The target was a fimbrial protein from Enterobacterales.

Target sequence: MKCMQLAALAILFSSPVGFAADQGHGRVTMNGSIIDSACALDTESRYQTIDMLTQPASEIISEGFGHSRPFTLHLINCQLQQADNPTESWQHFAITFDGIKSSTGFGINGDAEGIALQIRDANGNIAEPGMSMPVSDLTAGEMSLNYTMRLVGNGENLKSGSYHSAIRYKLDYY

Starting minibinder sequence: SQYGYIPVYLYMFFDPDDDDDDDDDDDDDRERRRERYREEQREAREEMEKEFRKEMEEWEREERQ

Backbone model:
């Protein structure tokens, strides 16, 4: 009986390579790819930390908002022809940003108070937590989606300090 | 659907000390304030990373349902 030797080999080969794809998404076959996506998301865009830098509260008091920081999401390997139905094509995408809800944007955690984060797309549309932004056209190849983030006052008294927020986004293709 | 994650890190400093002098405006006091803020910034980044990893695992579990 060689069951222990087979189990040992399986452990050595079962390190993270083969099974990560089954955990984070719907089922994927050998000859199928992730069929519900027209594009791949660039690795840097999938997990992109934004450092808003140090900002003085006095600027938010006087202007109502802080200094904007740009960020970009890169879509790569965009293929408009659907693999399971070649007579149809992906035409559009929509992005939804989600996170802590606040009256003027995305809420924060930490010691600071009186502020929220605002995300704005290249057309000037403001993201609302959990709400899909206006639909955009897909192009083949690569796309750069450009956004800005800024601090905004939420109408409450400001308190200085550090803070952070986790924001998730979802891309839907159709 | 396709998901990505954006940990946002930020440090806001309230400037009431710039309006009125206190005893703390010499160079040593300014350097101590800067070092304190750098340490707070490091700690916030570490805490944010832990919280974001937990949220990502939670969201991945929800997607599998």
């Amino acid at each position: 009986m060689k069951c222990m030797q087979l189990a040992a080999l399986a452990i050595l080969f079962s390190s993270p390579v083969g099974f990560a794809a089954d955990q984070g998404h719907g089922r994927v076959t050998m000859n199928g790819s992730i069929i519900d996506s027209a594009c791949a998301l660039d690795t840097e865009s999938r997990y992109q930390t934004i450092d808003m830098l140090t900002q003085p509260a006095s600027e938010i008091i006087s202007e109502g908002f802080g200094h904007s920081r740009p960020f970009t999401l890169h879509l790569i390997n965009c293929q408009l022809q659907q693999a399971d139905n070649p007579t149809e094509s992906w035409q559009h995408f929509a992005i939804t940003f989600d996170g802590i809800k606040s009256s003027t944007g995305f809420g924060i955690n930490g010691d600071a108070e009186g502020i929220a984060l605002q995300i704005r797309d290249a057309n000037g549309n403001i993201a609302e937590p959990g709400m899909s932004m206006p639909v955009s056209d897909l192009t083949a190849g690569e796309m750069s989606l450009n956004y800005t983030m800024r601090l905004v006052g939420n109408g409450e008294n400001l308190k200085s300090g550090s803070y952070h927020s986790a924001i998730r986004y979802k891309l839907d293709y159709y | 659907s396709q998901y990505g994650y954006i940990p946002v890190y930020l440090y806001m400093f309230f400037d009431p000390d710039d309006d009125d002098d206190d005893d703390d405006d010499d160079d040593d006091d300014r350097e101590r304030r800067r070092e304190r803020y750098r340490e707070e910034q490091r700690e916030a980044r570490e805490e944010m990373e832990k919280e974001f990893r937990k949220e990502m695992e939670e969201w991945e579990r929800e997607e599998r349902q």

All the structures and binding effects that follow came from computation, not from measurement.

## Round 1: F52V/E63R

The first round made two replacements in the binder's helix, F52V/E63R, and predicted affinity stayed about the same. Neither design could be placed reliably on the target, so there were no contacts to interpret. The starting design remained the running best.

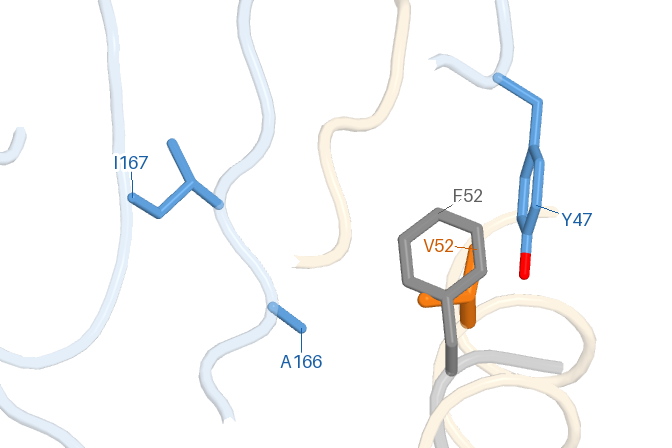
F52V near target Y47, A166 and I167, with the old side chain in gray, the new one in orange and target residues in blue. Each close-up shows one of several predicted models, with close polar atoms joined by dashes; a bond that most other predictions lack is treated as absent in the text.

## Round 2: G4L/I6L

G4L/I6L, in the binder's strand, was predicted to bind worse. One replacement added a side chain and the other moved a branch point, but the binding position stayed uncertain, leaving the loss unexplained. Both were dropped.

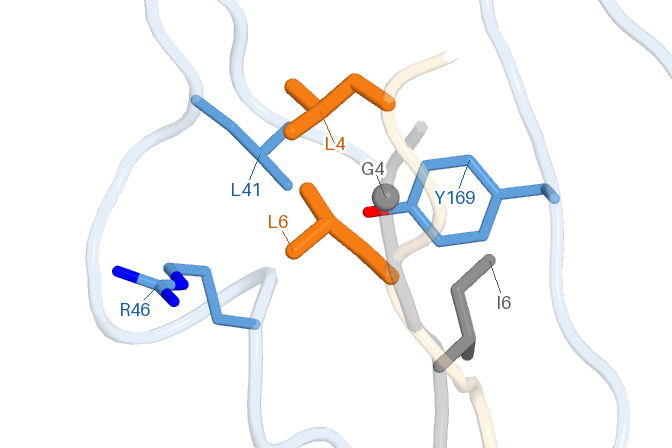
G4L/I6L near target L41, R46 and Y169, with the old binder laid onto the new pose.

## Round 3: P7L/M12L

P7L/M12L, also in the strand, brought a large predicted gain and became the running best. The binder now had a well-defined place on the target. Its L7 formed backbone hydrogen bonds with target Q48 and I50 and rested against H164. Its L12 nestled against target Q55, A57 and L158 and paired backbones with G161.

Why might that have happened? Proline lacks the amide hydrogen that a strand uses to pair with its neighbor, so removing it plausibly let the strand join the target's sheet. But the replacements came together, and neither could take sole credit.

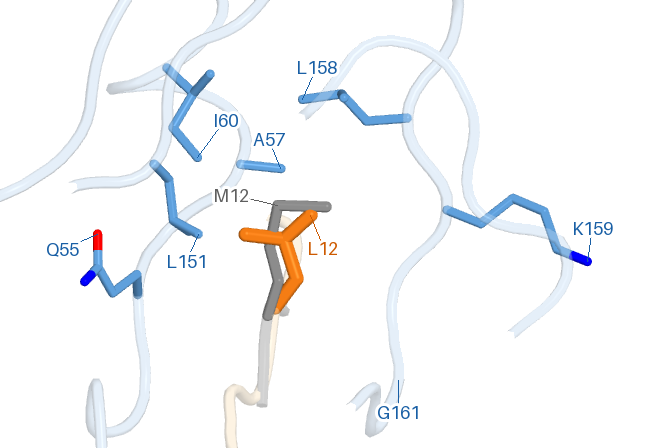
M12L among target Q55, A57, L158 and G161.

## Round 4: Q2V

With Q2V, near the start of the strand, predicted affinity decreased. The binder's glutamine had hydrogen-bonded to target Y173 and the backbone of C39, while touching L41 and Y173. Valine kept only the contact with target L41 and the backbone pairing with L171. This spot seemed to need a longer side chain with a polar tip, and Q2 stayed.

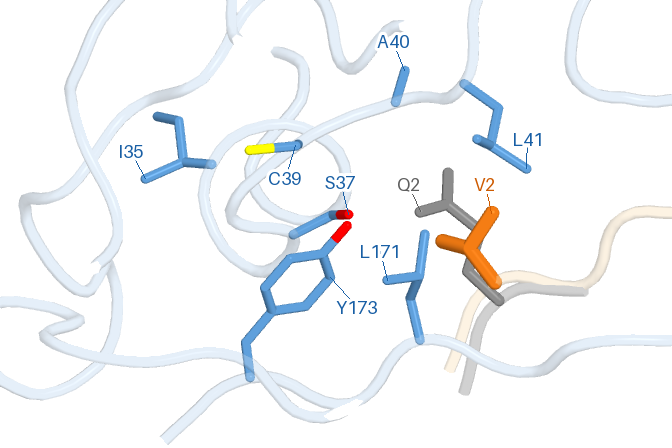
Q2V beside target C39, L41, L171 and Y173.

## Round 5: E60D

E60D, in the helix, was predicted to impair binding. Binder E60 had made a hydrogen bond to target Y47, whereas aspartate found no lasting partner. The charge was the same, so being one carbon shorter probably put it out of reach. Binder F52 picked up a contact with target Y47, but the running best kept its glutamate.

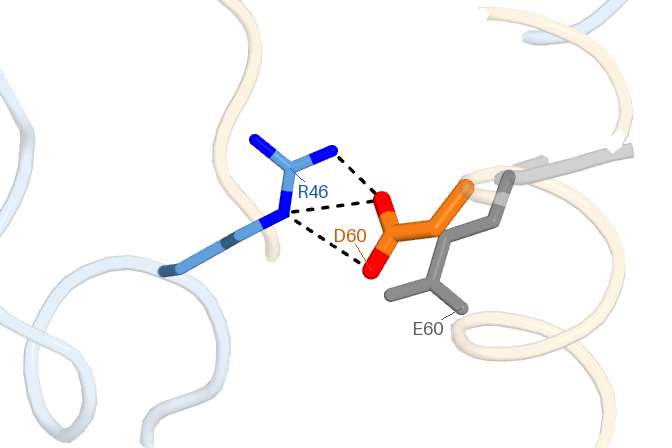
E60D near target R46, with the old binder superimposed on the new pose.

## Round 6: S1E/I6V

Next came S1E/I6V, a predicted loss that was not carried forward. At the binder's tip, glutamate still touched target K170 but lacked serine's hydrogen bond to D172, a fellow acid that may have repelled it. In the strand, valine kept isoleucine's contacts with target I50 and Y169 but no longer reached F71. Either replacement could have been responsible.

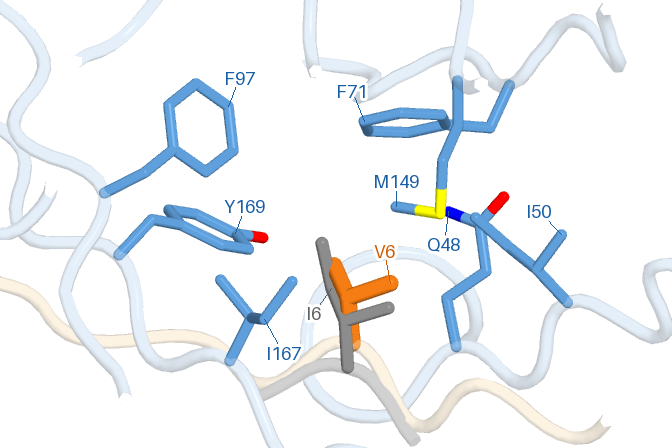
I6V among target I50, F71, I167 and Y169.

## Round 7: Y9F/W59T

Y9F/W59T was predicted to destabilize the complex and was set aside. Strand position 9 kept its backbone bonds to target I50 and M52, while its side-chain contact moved from target T49 to H164. In the helix, binder W59 had lain across target A166, I167 and R168, and the small threonine held on to none of them. Losing that broad ring was the likelier cause, though it was not tested alone.

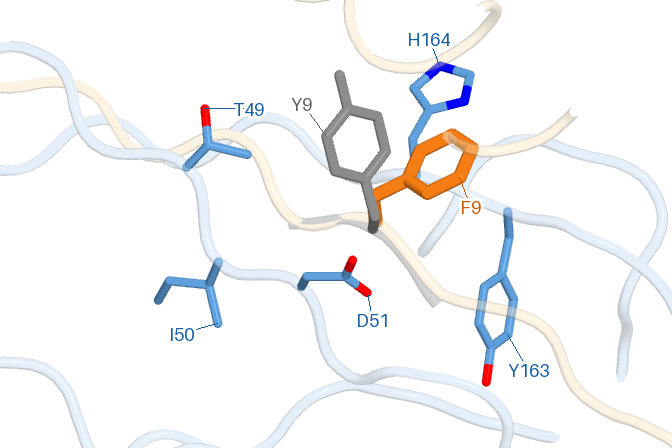
Y9F near target T49, I50 and H164.

## Round 8: G4A/E63D

G4A/E63D produced a large predicted loss, and the binder could no longer be placed with confidence. In the running best, strand residue G4 paired backbones with target Y169, and helix residue E63 formed a salt bridge with target R168. Even a methyl group may have crowded the strand, or the shorter acid may have weakened the bridge. Neither replacement was kept.

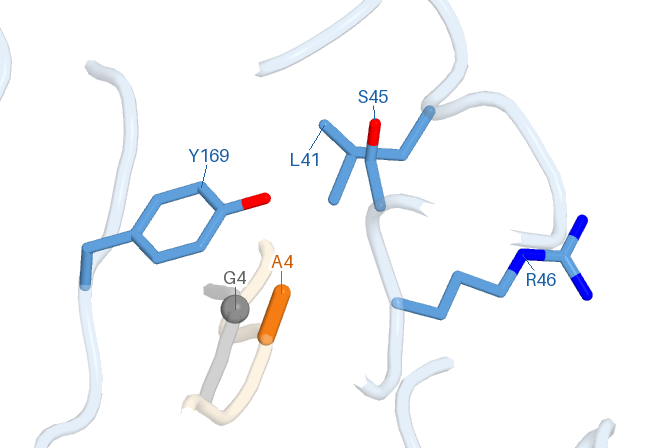
G4A among target L41, S45, R46 and Y169.

## Round 9: Y3M/G4M

Y3M/G4M was predicted to bind far worse, again without a reliable placement, and was discarded. It removed the binder's tyrosine ring from against target R168 and K170 and put a long side chain at position 4. Every design that replaced G4 had now fared worse, suggesting room for glycine only, although each had carried a second replacement.

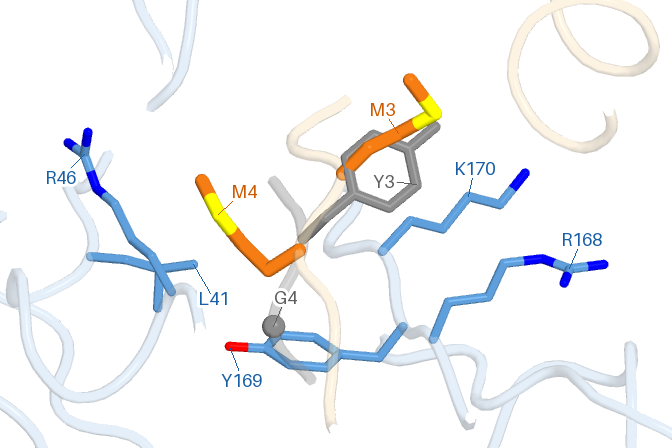
Y3M/G4M near target L41, R46, R168, Y169 and K170.

## Round 10: L12F/D15L

With L12F/D15L, predicted affinity decreased, leaving the running best unchanged. Phenylalanine only grazed target S162, giving up leucine's contacts with Q55, A57 and L158 and the backbone pairing with G161. The ring was perhaps too bulky for that niche. In the binder's following loop, L15 could not make aspartate's hydrogen bond to target S58, which may have added to the loss.

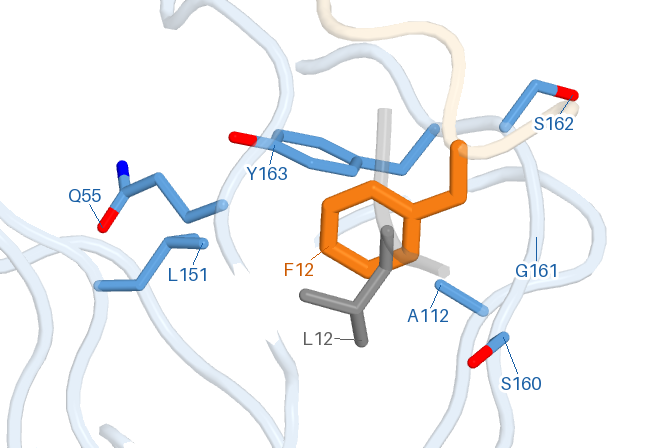
L12F near target Q55, G161, S162 and Y163.

## Round 11: Y9V

Y9V was predicted to improve binding and joined the running best. Valine preserved the backbone bonds to target I50 and M52, and touched D51 where tyrosine had touched T49. Elsewhere, binder L12 gained a contact with target Y163, while binder R45 lost its salt bridge to target D51.

That mixed exchange offered no obvious explanation. One possibility was that this position mainly had to hold a strand shape, which beta-branched valine favors.

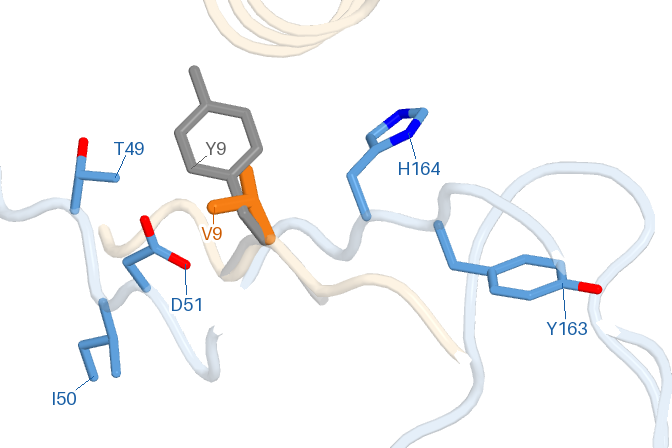
Y9V beside target T49, I50 and D51.

## Round 12: F14Y

F14Y, in the loop just past the strand, gave a predicted loss. Binder F14 had leaned on target A57, L158, K159 and S160. Tyrosine added a hydrogen bond to the backbone of target L158 but gave up the packing against L158 and K159. The new bond apparently did not repay the poorer fit, so F14 stayed.

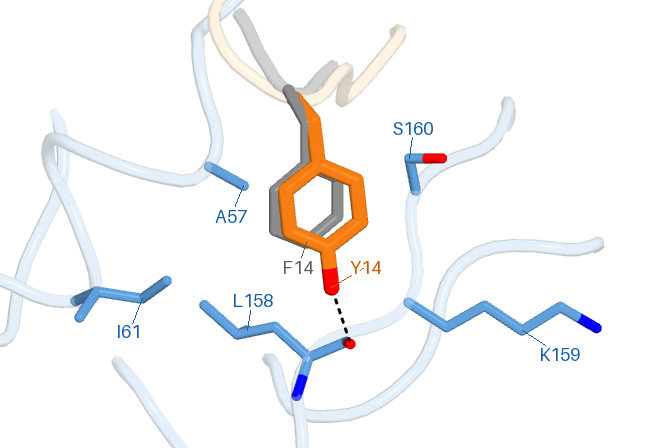
F14Y among target A57, L158, K159 and S160.

## Round 13: E51M

In the helix, E51M was predicted to destabilize the complex greatly. Glutamate had hydrogen-bonded to target H164, and methionine merely lay against it. Binder E55 also lost its hydrogen bond to target N109. This patch seemed to prefer a polar partner to a greasy one of similar length, and E51 was retained.

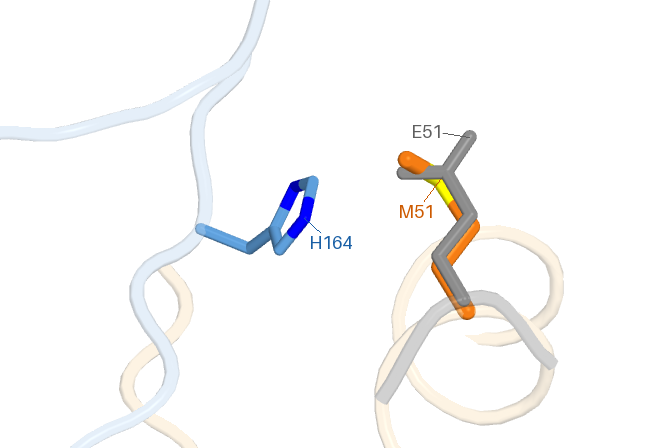
E51M beside target H164.

## Round 14: L12Y

L12Y was predicted to bind worse and went no further. Tyrosine touched only target G161, losing the backbone pairing there along with leucine's contacts to target Q55, A57, L158 and Y163. This time the replacement stood alone, which strengthened the idea that an aromatic ring fitted poorly here.

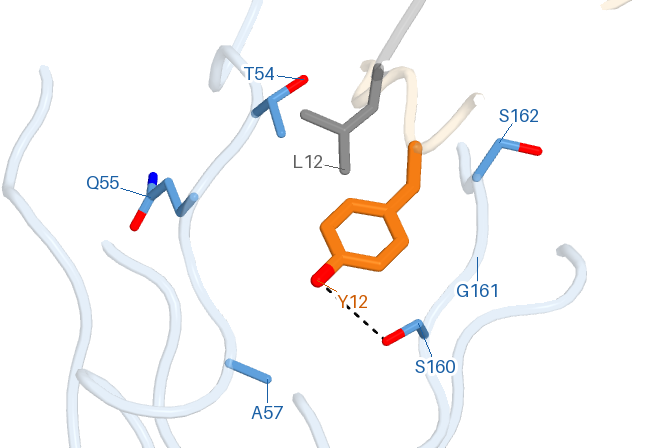
L12Y near target Q55, A57 and G161, with the old binder overlaid on the new pose.

## Round 15: L10I/F13Q

With L10I/F13Q, both in the strand, predicted affinity increased, and the pair entered the running best. Binder I10 kept leucine's contacts with target M52, L151 and Y163 and also reached I108. Binder Q13 gave up the ring's packing against target Q55 and P56, but still touched T54 and paired backbones with Q55 and A57. The salt bridge from binder R45 to target D51 also returned.

Isoleucine may have filled its hydrophobic pocket more snugly, though the two contributions could not be separated.

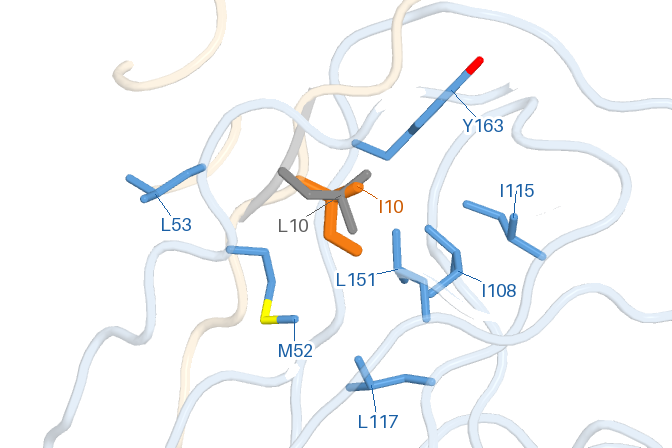
L10I among target M52, I108, L151 and Y163.

## Round 16: V8L

V8L, in the middle of the strand, was predicted to impair binding severely. Valine had been tucked against target M52, L117 and M149, with its backbone bonded to S165. With leucine, the binder had no dependable position at all. Both residues are hydrophobic, so the trouble was probably size or shape in a tight pocket. V8 stayed.

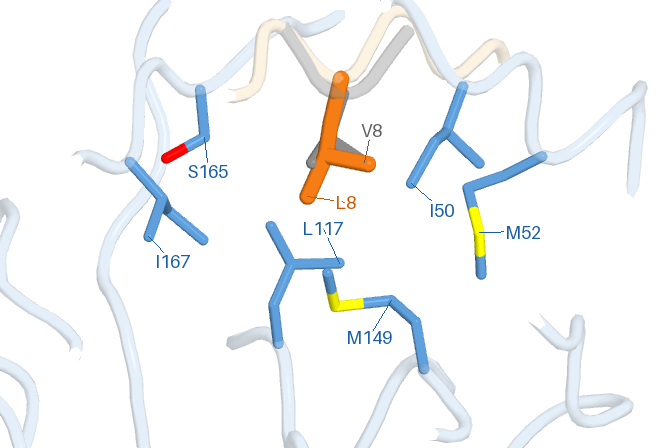
V8L among target M52, L117, M149 and S165.

## Round 17: I10G

I10G led to a large predicted loss and was rejected. Glycine still paired backbones with target Y163, but the side-chain contacts with target M52, I108, L151 and Y163 vanished. Backbone bonding apparently could not make up for an empty pocket and a more flexible strand.

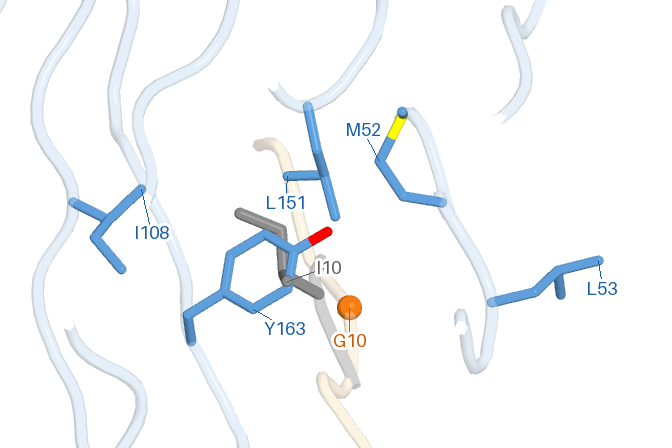
I10G among target M52, L53, I108, L151 and Y163.

## Round 18: I10G/E40K

I10G/E40K was predicted to bind worse than the running best, which therefore stood. Glycine gave up the same hydrophobic packing as before, and helix position 40 made no persistent contact with the target as either glutamate or lysine. The loss was smaller than with I10G alone, but the contacts did not explain why.

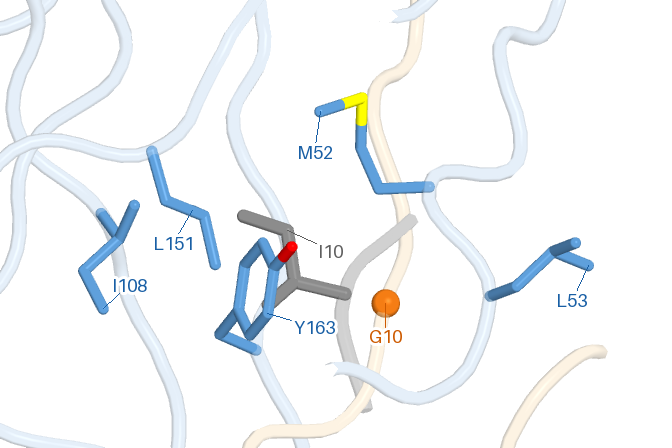
The I10G replacement of this pair, near target M52, L53, I108, L151 and Y163.

## The final design

The best design overall carried P7L/Y9V/L10I/M12L/F13Q. It was predicted to bind far better than the start, with a confidently modelled interface.

Final sequence: SQYGYILVVIYLQFDPDDDDDDDDDDDDDRERRRERYREEQREAREEMEKEFRKEMEEWEREERQ

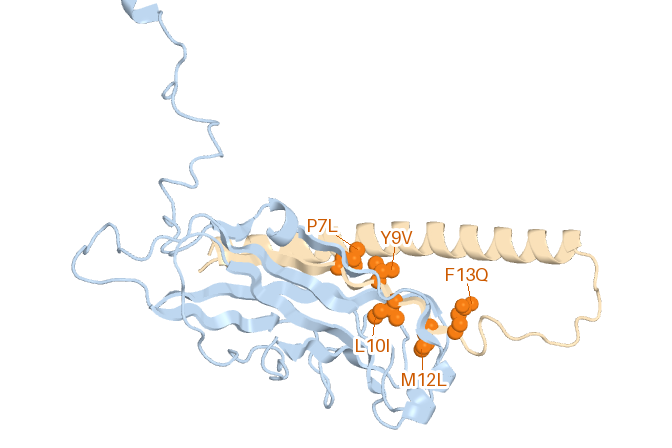
The final complex, with the target in pale blue, the binder in pale orange and side chains that differ from the start as orange spheres.

So what did this target want? Above all, the predictions favored a binder strand, running from position 2 to 13, that paired its backbone with the target on both sides. The best version had glycine at 4, leucine rather than proline at 7, and valine at 9. Binder I6, V8, I10 and L12 supplied closely fitted aliphatic side chains, with polar Q2 at one end and the ring of F14 just past the other.

Along the helix, the predictions favored glutamate at 51 and 60, facing target H164 and Y47. Binder W59 and E63, both against target R168, also looked worth keeping, though neither was replaced alone.

The clearest things to avoid were enlarging V8, stripping the side chain from I10, putting a ring at 12, adding a hydroxyl to F14, and making the hydrogen-bonding side chains shorter or greasier. Any side chain at position 4 looked risky as well.